A tryptophan, followed in the chain by a leucine and an aspartate, marked the site on this bacterial PIN domain nuclease, a component of a toxin-antitoxin system. The binder was a nanobody of 123 residues. None of its variants was made or assayed, so every structure and outcome here is a prediction.

Target sequence: MKLLLDTHALLWWLDGDERLPEPCRELIGGEGNIVLVSAASAWEITTKARLGKLPGAVAVAADFRKCLATQDFTPLAISLDHAVRAGNLPGPHRDPFDRMLIAQSQAEGVPLISNETLFDQYGIRRVW

Starting nanobody: EVQLVESGGGLVQPGGSLTLSCAASGFTLSFFIAAWYRQAPGKKRELVAGITILGGTKYMDSVKGRFTISRDNAKNSVYLQMNSLRAEDTAVYYCATSRNGAGRNVFGNMELWGQGTLVTVSS

Co-folded model of the target and the binder:
């Protein structure tokens, strides 16, 4: 099945961080699944790396496409429909990167791997 | 063709130091996890230290504070600095890499292995 990664889920996967639960690791590493990584996550990671907020991610930020290819992850582009949906989401959630991930999960009909329980109010399938 | 080549092993006295090097060729090591394993005669191969794509590290308990794993992406290499060496550290040391692994131990399913370098700690 197709799965969309939250930015933190991607970073915890790359860092081997135990905050990413073992069931999620099996889904992300499983041969039967297509793991999508949004251009929004690329934007967030490269921005934070440039600002010095993710010092371990400098190599990843320098060649994000090769990192994804090595992990057998599929990039997901941001469409105009995604952008309109993200801007129009109801409720108080303000982070534009998170709003984009929610919008893409809705538009593409794919589960979002995320520990953020606040996303549940948007009617997406959240996996954690 | 992809490979890992270890170097830096040798004979050293107790309390001494060695630096092991692992050079990768045929692929870009910076997007893989890497680890050092060791195997003493008659024993199981065991994880010594691991380093993730973002630089997170893990060490077996008996080497914490004495060994340091690091990577140098510009040199496409991984290193193990071994200090305060003991006779029990005598083993063949292997470099290994993988994409990140599913499930259990992140370093448990290594995909590519070097040939090993012998470290002997003896008076």
């Amino acid at each position: 099945m197709k799965l969309l990664l939250d930015t933190h889920a991607l970073l915890w996967w790359l860092d081997g961080d135990e905050r990413l639960p073992e069931p999620c690791r099996e889904l992300i590493g499983g041969e039967g699944n297509i793991v999508l990584v949004s251009a929004a996550s690329a934007w967030e990671i490269t921005t934070k790396a440039r600002l010095g907020k993710l010092p371990g991610a400098v190599a990843v930020a320098a060649d994000f496409r090769k990192c994804l290819a090595t992990q057998d992850f599929t990039p997901l582009a941001i469409s105009l429909d995604h952008a309109v949906r993200a801007g129009n989401l109801p409720g108080p959630h303000r982070d534009p990167f998170d709003r984009m991930l929610i919008a893409q999960s809705q538009a593409e009909g794919v589960p979002l791997i995320s520990n953020e329980t606040l996303f549940d109010q948007y009617g997406i399938r959240r996996v954690w | 063709e992809v490979q890992l080549v270890e170097s830096g092993g040798g004979l050293v006295q107790p309390g001494g130091s060695l630096t092991l090097s692992c050079a990768a060729s045929g692929f870009t090591l910076s997007f893989f996890i890497a680890a050092w394993y060791r195997q003493a005669p008659g024993k199981k191969r065991e994880l010594v230290a691991g380093i993730t794509i973002l630089g997170g590290t893990k060490y077996m308990d008996s080497v914490k504070g004495r060994f340091t794993i690091s990577r140098d992406n510009a040199k496409n290499s991984v290193y193990l600095q071994m200090n305060s060496l003991r006779a029990e550290d005598t083993a063949v040391y292997y470099c290994a890499t993988s994409r990140n692994g599913a499930g259990r131990n992140v370093f448990g399913n290594m995909e590519l292995w070097g040939q090993g370098t012998l470290v002997t700690v003896s008076s």

Residues are numbered sequentially along each chain, not by an antibody scheme. In the starting model, the nanobody's CDR1 lay against the target's helical surface from Ala59 to Gln71, CDR2 met the region around Leu14 and Asp15, and CDR3 reached Trp13, Gly16, Glu22, Gly29 and Thr70. Each variant was built on the current lead, the best design up to that point, and compared with it.

## S30L

Binder Ser30, in CDR1, only grazed target Ala59. After S30L, the predicted affinity for the target was about the same. Leucine made no more of Ala59 than serine had, suggesting that this edge position offered little to pack against. The starting design remained the current lead.

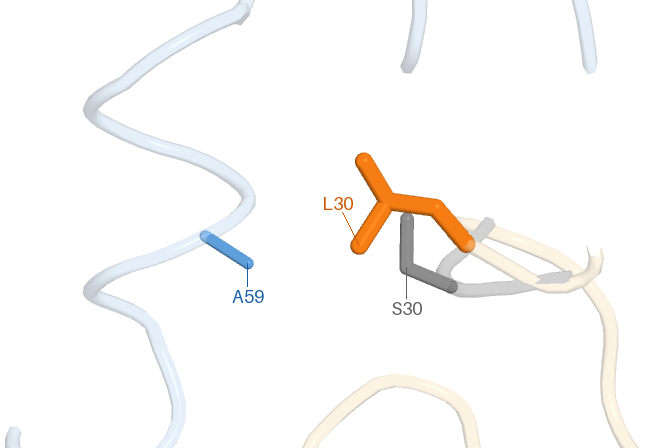
S30L beside target Ala59, with the old side chain in gray, the new one in orange and the target in blue. Only one of the repeated predictions is pictured each time, with dashes for its possible hydrogen bonds; some don't hold up in repeat predictions, and the text doesn't count them.

## G56S

Binder Gly56, in CDR2, formed a backbone hydrogen bond to target Asp15. When G56S was examined, modelled binding was enhanced. Serine bonded to Asp15 through its side chain, and a small hydroxyl is a natural partner for a carboxylate, which may explain the gain. This variant became the current lead.

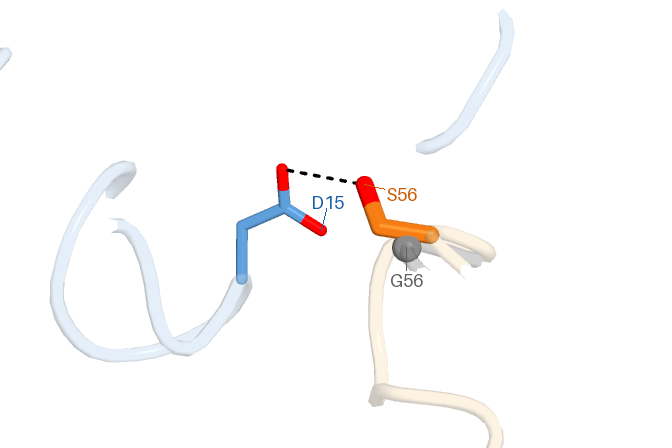
G56S beside target Asp15.

## F32S and S56N

Binder Phe32, in CDR1, rested against target Thr70, while Ser56 was hydrogen-bonded to target Asp15. The variant with F32S and S56N behaved as a compromised binder in the prediction. Ser32 hardly reached Thr70, and Asn56 touched Asp15 without the hydrogen bond. Either loss could have been responsible, and a new backbone bond from binder Arg99 to target Gln71 did not compensate. Neither swap was kept.

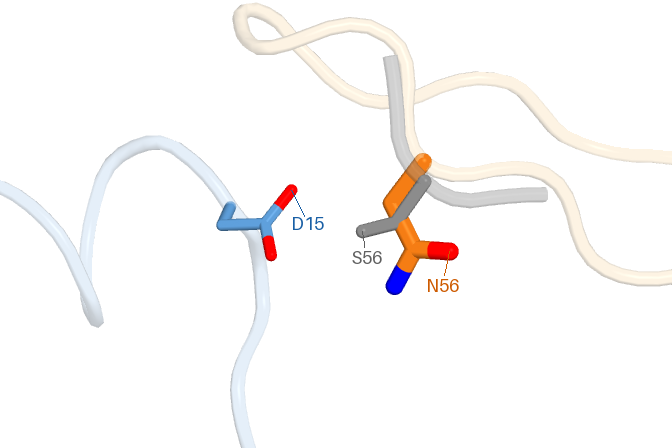
S56N beside target Asp15.

## L54N

Binder Leu54, in CDR2, nestled among target Leu11, Leu14, Asp15, Gly56 and Ala57. The polar swap L54N greatly weakened predicted binding and was dropped. Asparagine retained only the Asp15 and Gly56 contacts, and binder Phe31 lost touch with target Val60. An amide is close to leucine in size but was probably a poor match for the target's two nonpolar leucines.

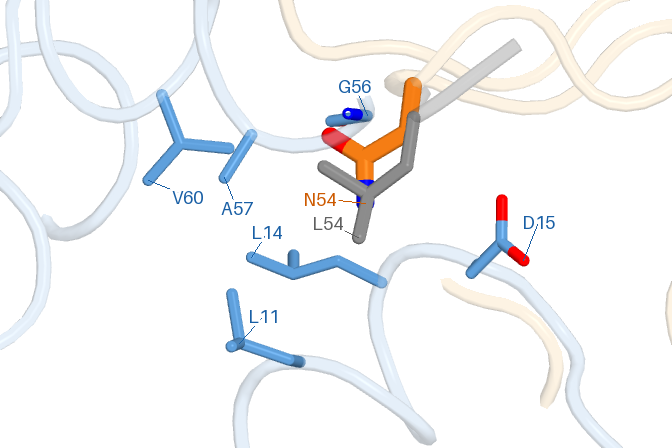
L54N among target Leu11, Leu14, Asp15, Gly56, Ala57 and Val60.

## I53W and L54Q

Binder Ile53 leaned on target Leu14, next to the pocket holding binder Leu54. With I53W and L54Q, the computed association seemed to deteriorate sharply. The nanobody could not be placed on the target with confidence, so there were no new contacts to interpret. Added bulk at 53, added polarity at 54 or both may have been at fault. The current lead stood.

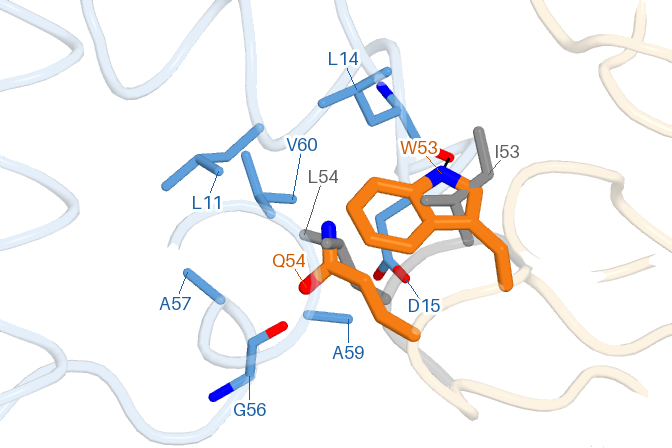
I53W and L54Q with target Leu11, Leu14, Asp15, Gly56, Ala57, Ala59 and Val60.

## L54T

This swap put a shorter, hydroxyl-bearing residue where binder Leu54 reached target Leu11, Ala57 and their neighbours. After L54T, the predicted affinity was far lower. Threonine gained a hydrogen bond to target Asp15 but lost Leu11 and Ala57, while binder Phe31 and Ile53 lost their packing against target Val60 and Leu14, respectively. A polar bond apparently could not replace a well-filled pocket, and Leu54 stayed.

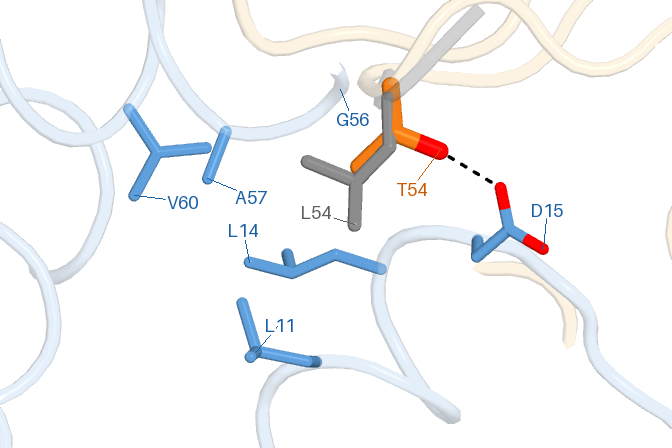
L54T among target Leu11, Leu14, Asp15, Gly56, Ala57 and Val60.

## F32Y and A102P

In the current lead, binder Phe32 touched target Thr70, and Ala102 of CDR3 touched target Glu26. F32Y and A102P were examined together, and predicted binding was enhanced. Tyrosine preserved the Thr70 contact and proline met both Arg25 and Glu26 of the target, although binder Ile53 eased off target Leu14. Proline may have stiffened the loop, but neither swap was tried alone. Both were carried forward.

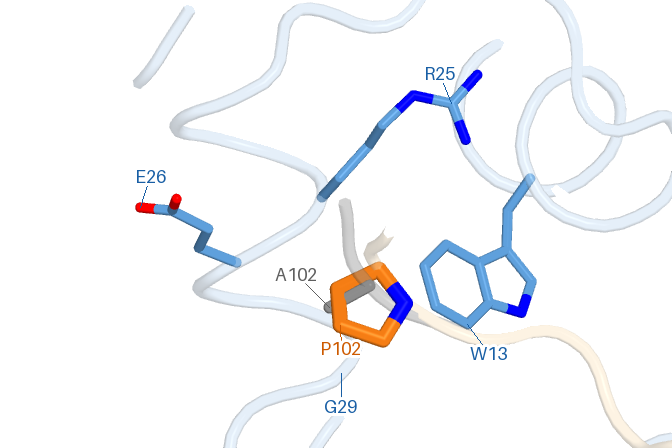
A102P near target Trp13, Arg25, Glu26 and Gly29.

## R99T

Binder Arg99, in CDR3, made only glancing contact with target Thr70. Variant R99T was predicted to be a compromised binder and was set aside. Threonine was equally marginal at Thr70, while binder Pro102 shifted from target Arg25 to Gly29 and binder Gly103 gained a backbone bond to Arg25. These contacts did not explain the decline, though losing a positive charge near target Asp72 might have contributed.

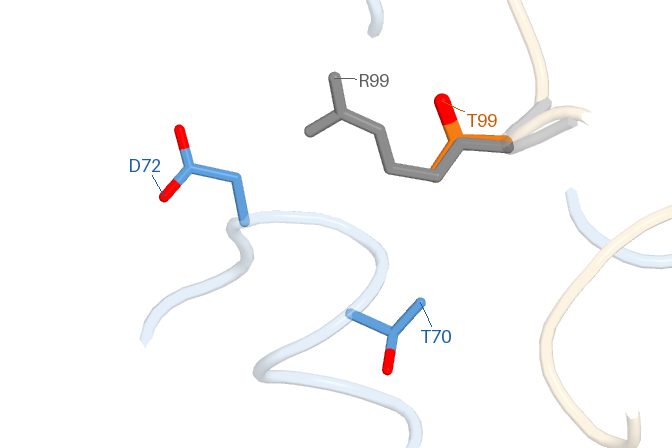
R99T near target Thr70 and Asp72.

## F31R

Binder Phe31, in CDR1, lay against target Ala59, Val60, Asp63, Lys66, Cys67 and Thr70, with a backbone hydrogen bond to Gln71. The charged swap F31R severely weakened modelled binding. Arginine formed a salt bridge with Asp63 but gave up Ala59, Val60, Cys67 and Gln71, and it sat near the like charge of Lys66, which lost its bond to binder Thr28. Lost packing and repulsion probably outweighed the new ion pair, and Phe31 was retained.

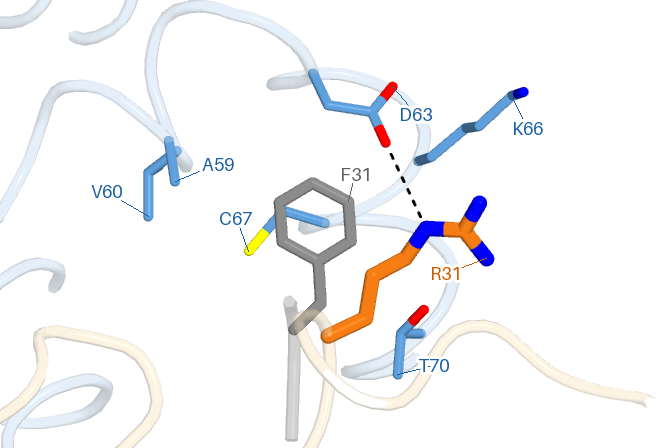
F31R among target Ala59, Val60, Asp63, Lys66, Cys67 and Thr70.

## N100M and G103N

In CDR3, binder Asn100 touched target Trp13 and hydrogen-bonded to the backbone of Trp13 and Leu14, while binder Gly103 brushed target Arg25. With N100M and G103N, the computed association seemed to improve. Methionine lay against target Trp13 and Gly16, and Asn103 stayed peripheral. Binder Ile53 regained target Leu14, and binder Ser56 and Gly101 added backbone bonds to target Asp15 and Arg25, respectively, though binder Val106 left Gly16.

A flexible nonpolar chain suits a tryptophan ring, but the contributions of the two swaps were not separated. The pair entered the current lead.

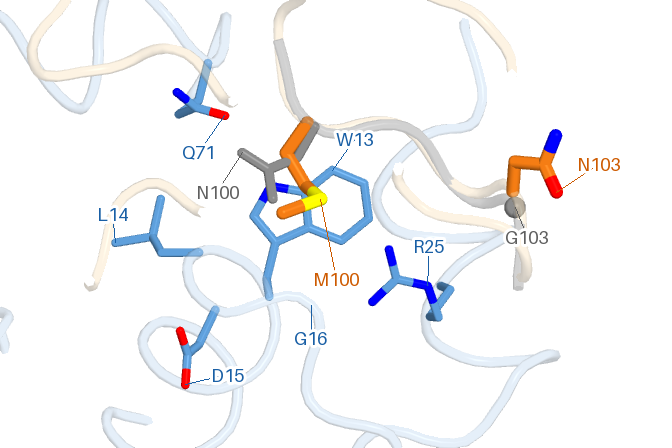
N100M and G103N with target Trp13, Leu14, Asp15, Gly16, Arg25 and Gln71.

## S56H and P102Y

Binder Ser56 now held target Asp15 through both backbone and side chain, and binder Pro102 rested on target Gly29. After S56H and P102Y, the expected affinity was much lower. Histidine still bonded to Asp15, but the backbone bond was gone, while tyrosine spread over target Trp13, Arg25, Glu26 and Gly29. The lost bond or the loss of proline's rigidity may have mattered more than the broader contact. Both swaps were discarded.

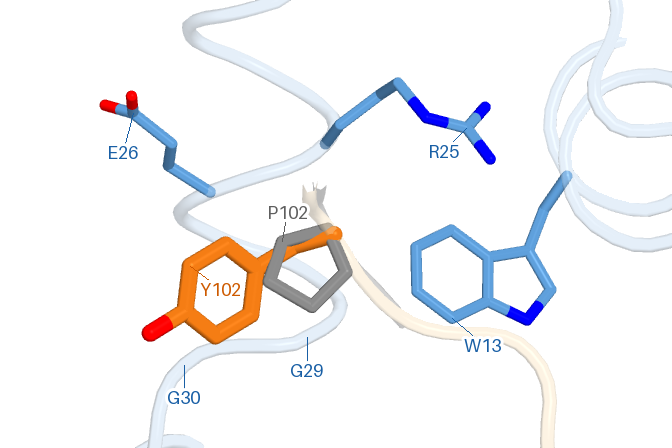
P102Y near target Trp13, Arg25, Glu26, Gly29 and Gly30.

## L54F

Binder Leu54 still sat among target Leu11, Leu14, Asp15, Gly56 and Ala57. When L54F was examined, predicted binding was greatly diminished. Phenylalanine touched the same residues, but binder Ser56 lost its backbone bond to Asp15. The larger, flatter ring may have displaced CDR2, which would mean that shape mattered here as well as hydrophobicity. Leucine was kept.

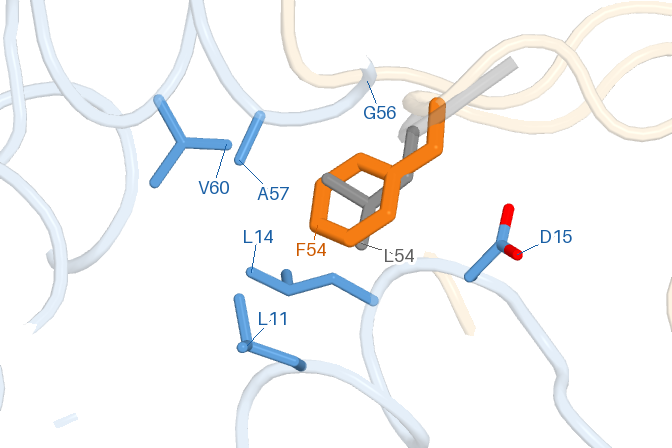
L54F among target Leu11, Leu14, Asp15, Gly56, Ala57 and Val60.

## R99E

In the current lead, binder Arg99 lay against target Thr70 and formed a salt bridge with Asp72. Variant R99E behaved as a poorer binder in the model and was not adopted. Glutamate found no lasting contact, and binder Met100 slipped off target Gly16. As with threonine, the loss was consistent with a preference for positive charge near Asp72.

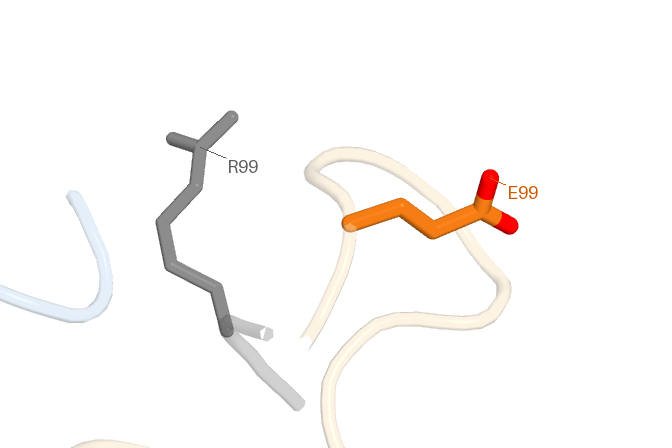
R99E, with the old binder laid onto the new pose and no target residue close enough to be drawn.

## F31M and G101W

Binder Phe31 covered the target patch between Ala59 and Gln71, and the backbone of binder Gly101 bonded to target Arg25. The double swap F31M and G101W weakened predicted binding. Methionine kept part of the patch but lost Ala59, Val60 and the Gln71 bond. Tryptophan traded the Arg25 bond for contact with target Trp13 and Gly16. Either change could account for the result, and neither was kept.

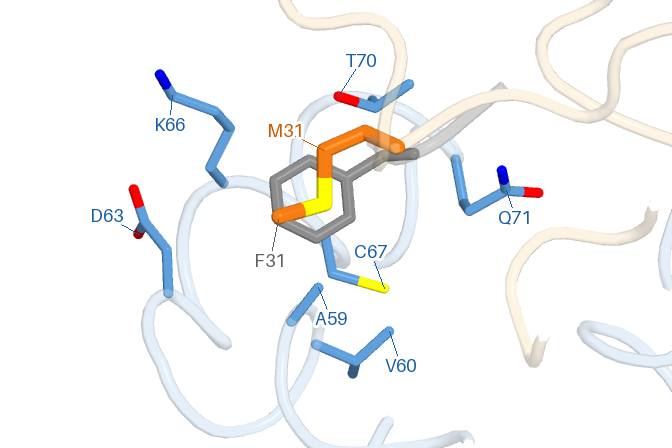
F31M among target Ala59, Val60, Asp63, Lys66, Cys67, Thr70 and Gln71.

## T28E and M100S

Binder Thr28, in CDR1, touched and hydrogen-bonded to target Lys66, while binder Met100 covered target Trp13 and Gly16. With T28E and M100S, the modelled association seemed to deteriorate. Glutamate made a salt bridge with Lys66, and serine bonded to target Trp13 and Gln71 while ceding Gly16 to binder Val106. Binder Phe31 also lost target Val60, and binder Ser56 its backbone bond to target Asp15. The new polar contacts perhaps failed to repay these losses, and the current lead was unchanged.

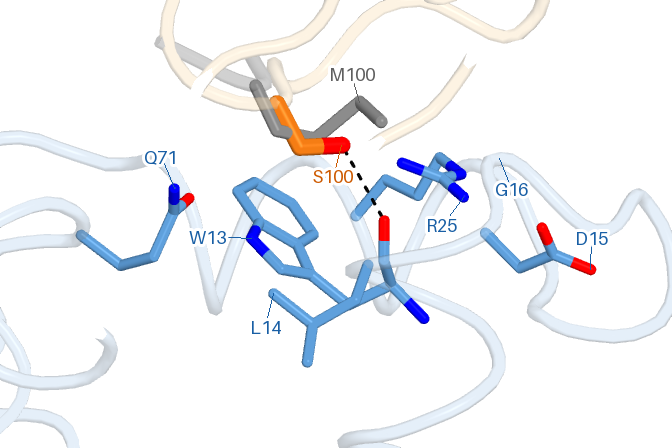
M100S near target Trp13, Leu14, Asp15, Gly16, Arg25 and Gln71.

## L54F and G101K

Binder Leu54 filled the pocket by target Leu11 and Leu14, and binder Gly101 held its backbone bond to target Arg25. After L54F and G101K, the predicted affinity was far lower. Phenylalanine additionally reached target Val60, but binder Ile53 lost its packing and Ser56 its backbone bond. Lysine gave up Arg25 and only skimmed target Trp13. L54F alone had been very costly, so the lysine's share was unclear. Both were dropped.

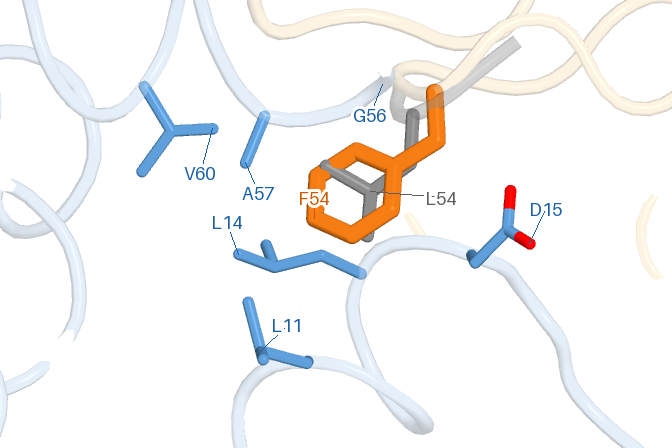
L54F in this variant, with target Leu11, Leu14, Asp15, Gly56, Ala57 and Val60.

## G101L and N103W

Binder Gly101 bonded to target Arg25, which binder Asn103 scarcely reached. G101L and N103W were examined as a pair, and computed binding was diminished. Leucine lost the bond and merely grazed target Trp13, while tryptophan stayed at the fringe of Arg25. Glycine may have allowed a loop shape that larger residues disfavored, although it was never replaced alone. Neither swap was adopted.

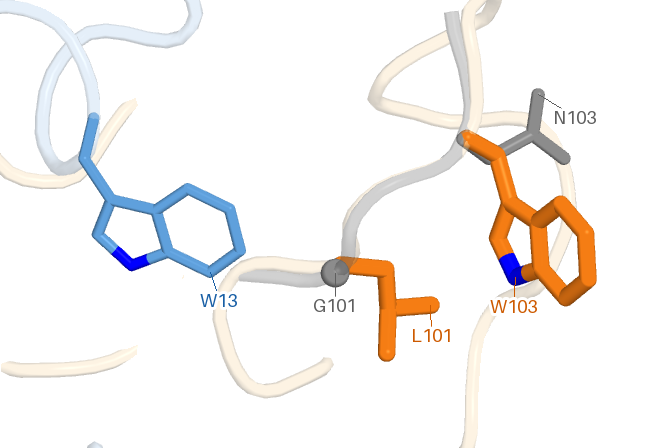
G101L and N103W near target Trp13.

## The resulting design

The best design overall carried F32Y, G56S, N100M, A102P and G103N. It was predicted to bind far better than the starting nanobody, and its interface was modelled with confidence.

Final nanobody: EVQLVESGGGLVQPGGSLTLSCAASGFTLSFYIAAWYRQAPGKKRELVAGITILGSTKYMDSVKGRFTISRDNAKNSVYLQMNSLRAEDTAVYYCATSRMGPNRNVFGNMELWGQGTLVTVSS

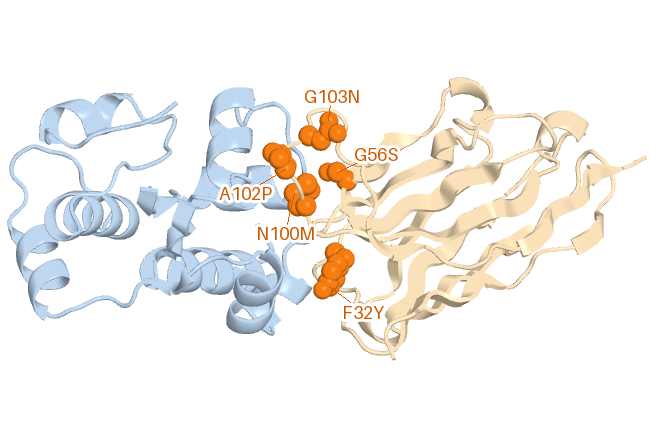
The whole final complex, with the target in pale blue, the binder in pale orange and the side chains that differ from the start as orange spheres.

The predictions favored two nonpolar anchors on the binder: Phe31 on the target surface from Ala59 to Thr70, and Leu54 in the pocket by target Leu11 and Leu14. Around them, they favored a small hydrogen-bond donor at binder position 56, joining Thr52 on target Asp15, and arginine at 99 near target Asp72. Support for an aromatic residue at binder position 32, methionine at 100 against target Trp13, glycine at 101 and proline at 102 came only from paired swaps. Positions 30 and 103 made little contact.

The predictions went against polar or aromatic replacements for Leu54, arginine at 31 and removal of the positive charge at 99, and less certainly against larger residues at 56 and 101. An added salt bridge or a broader contact was not enough when the anchors' packing or the backbone bonds to target Asp15 and Arg25 were lost along the way.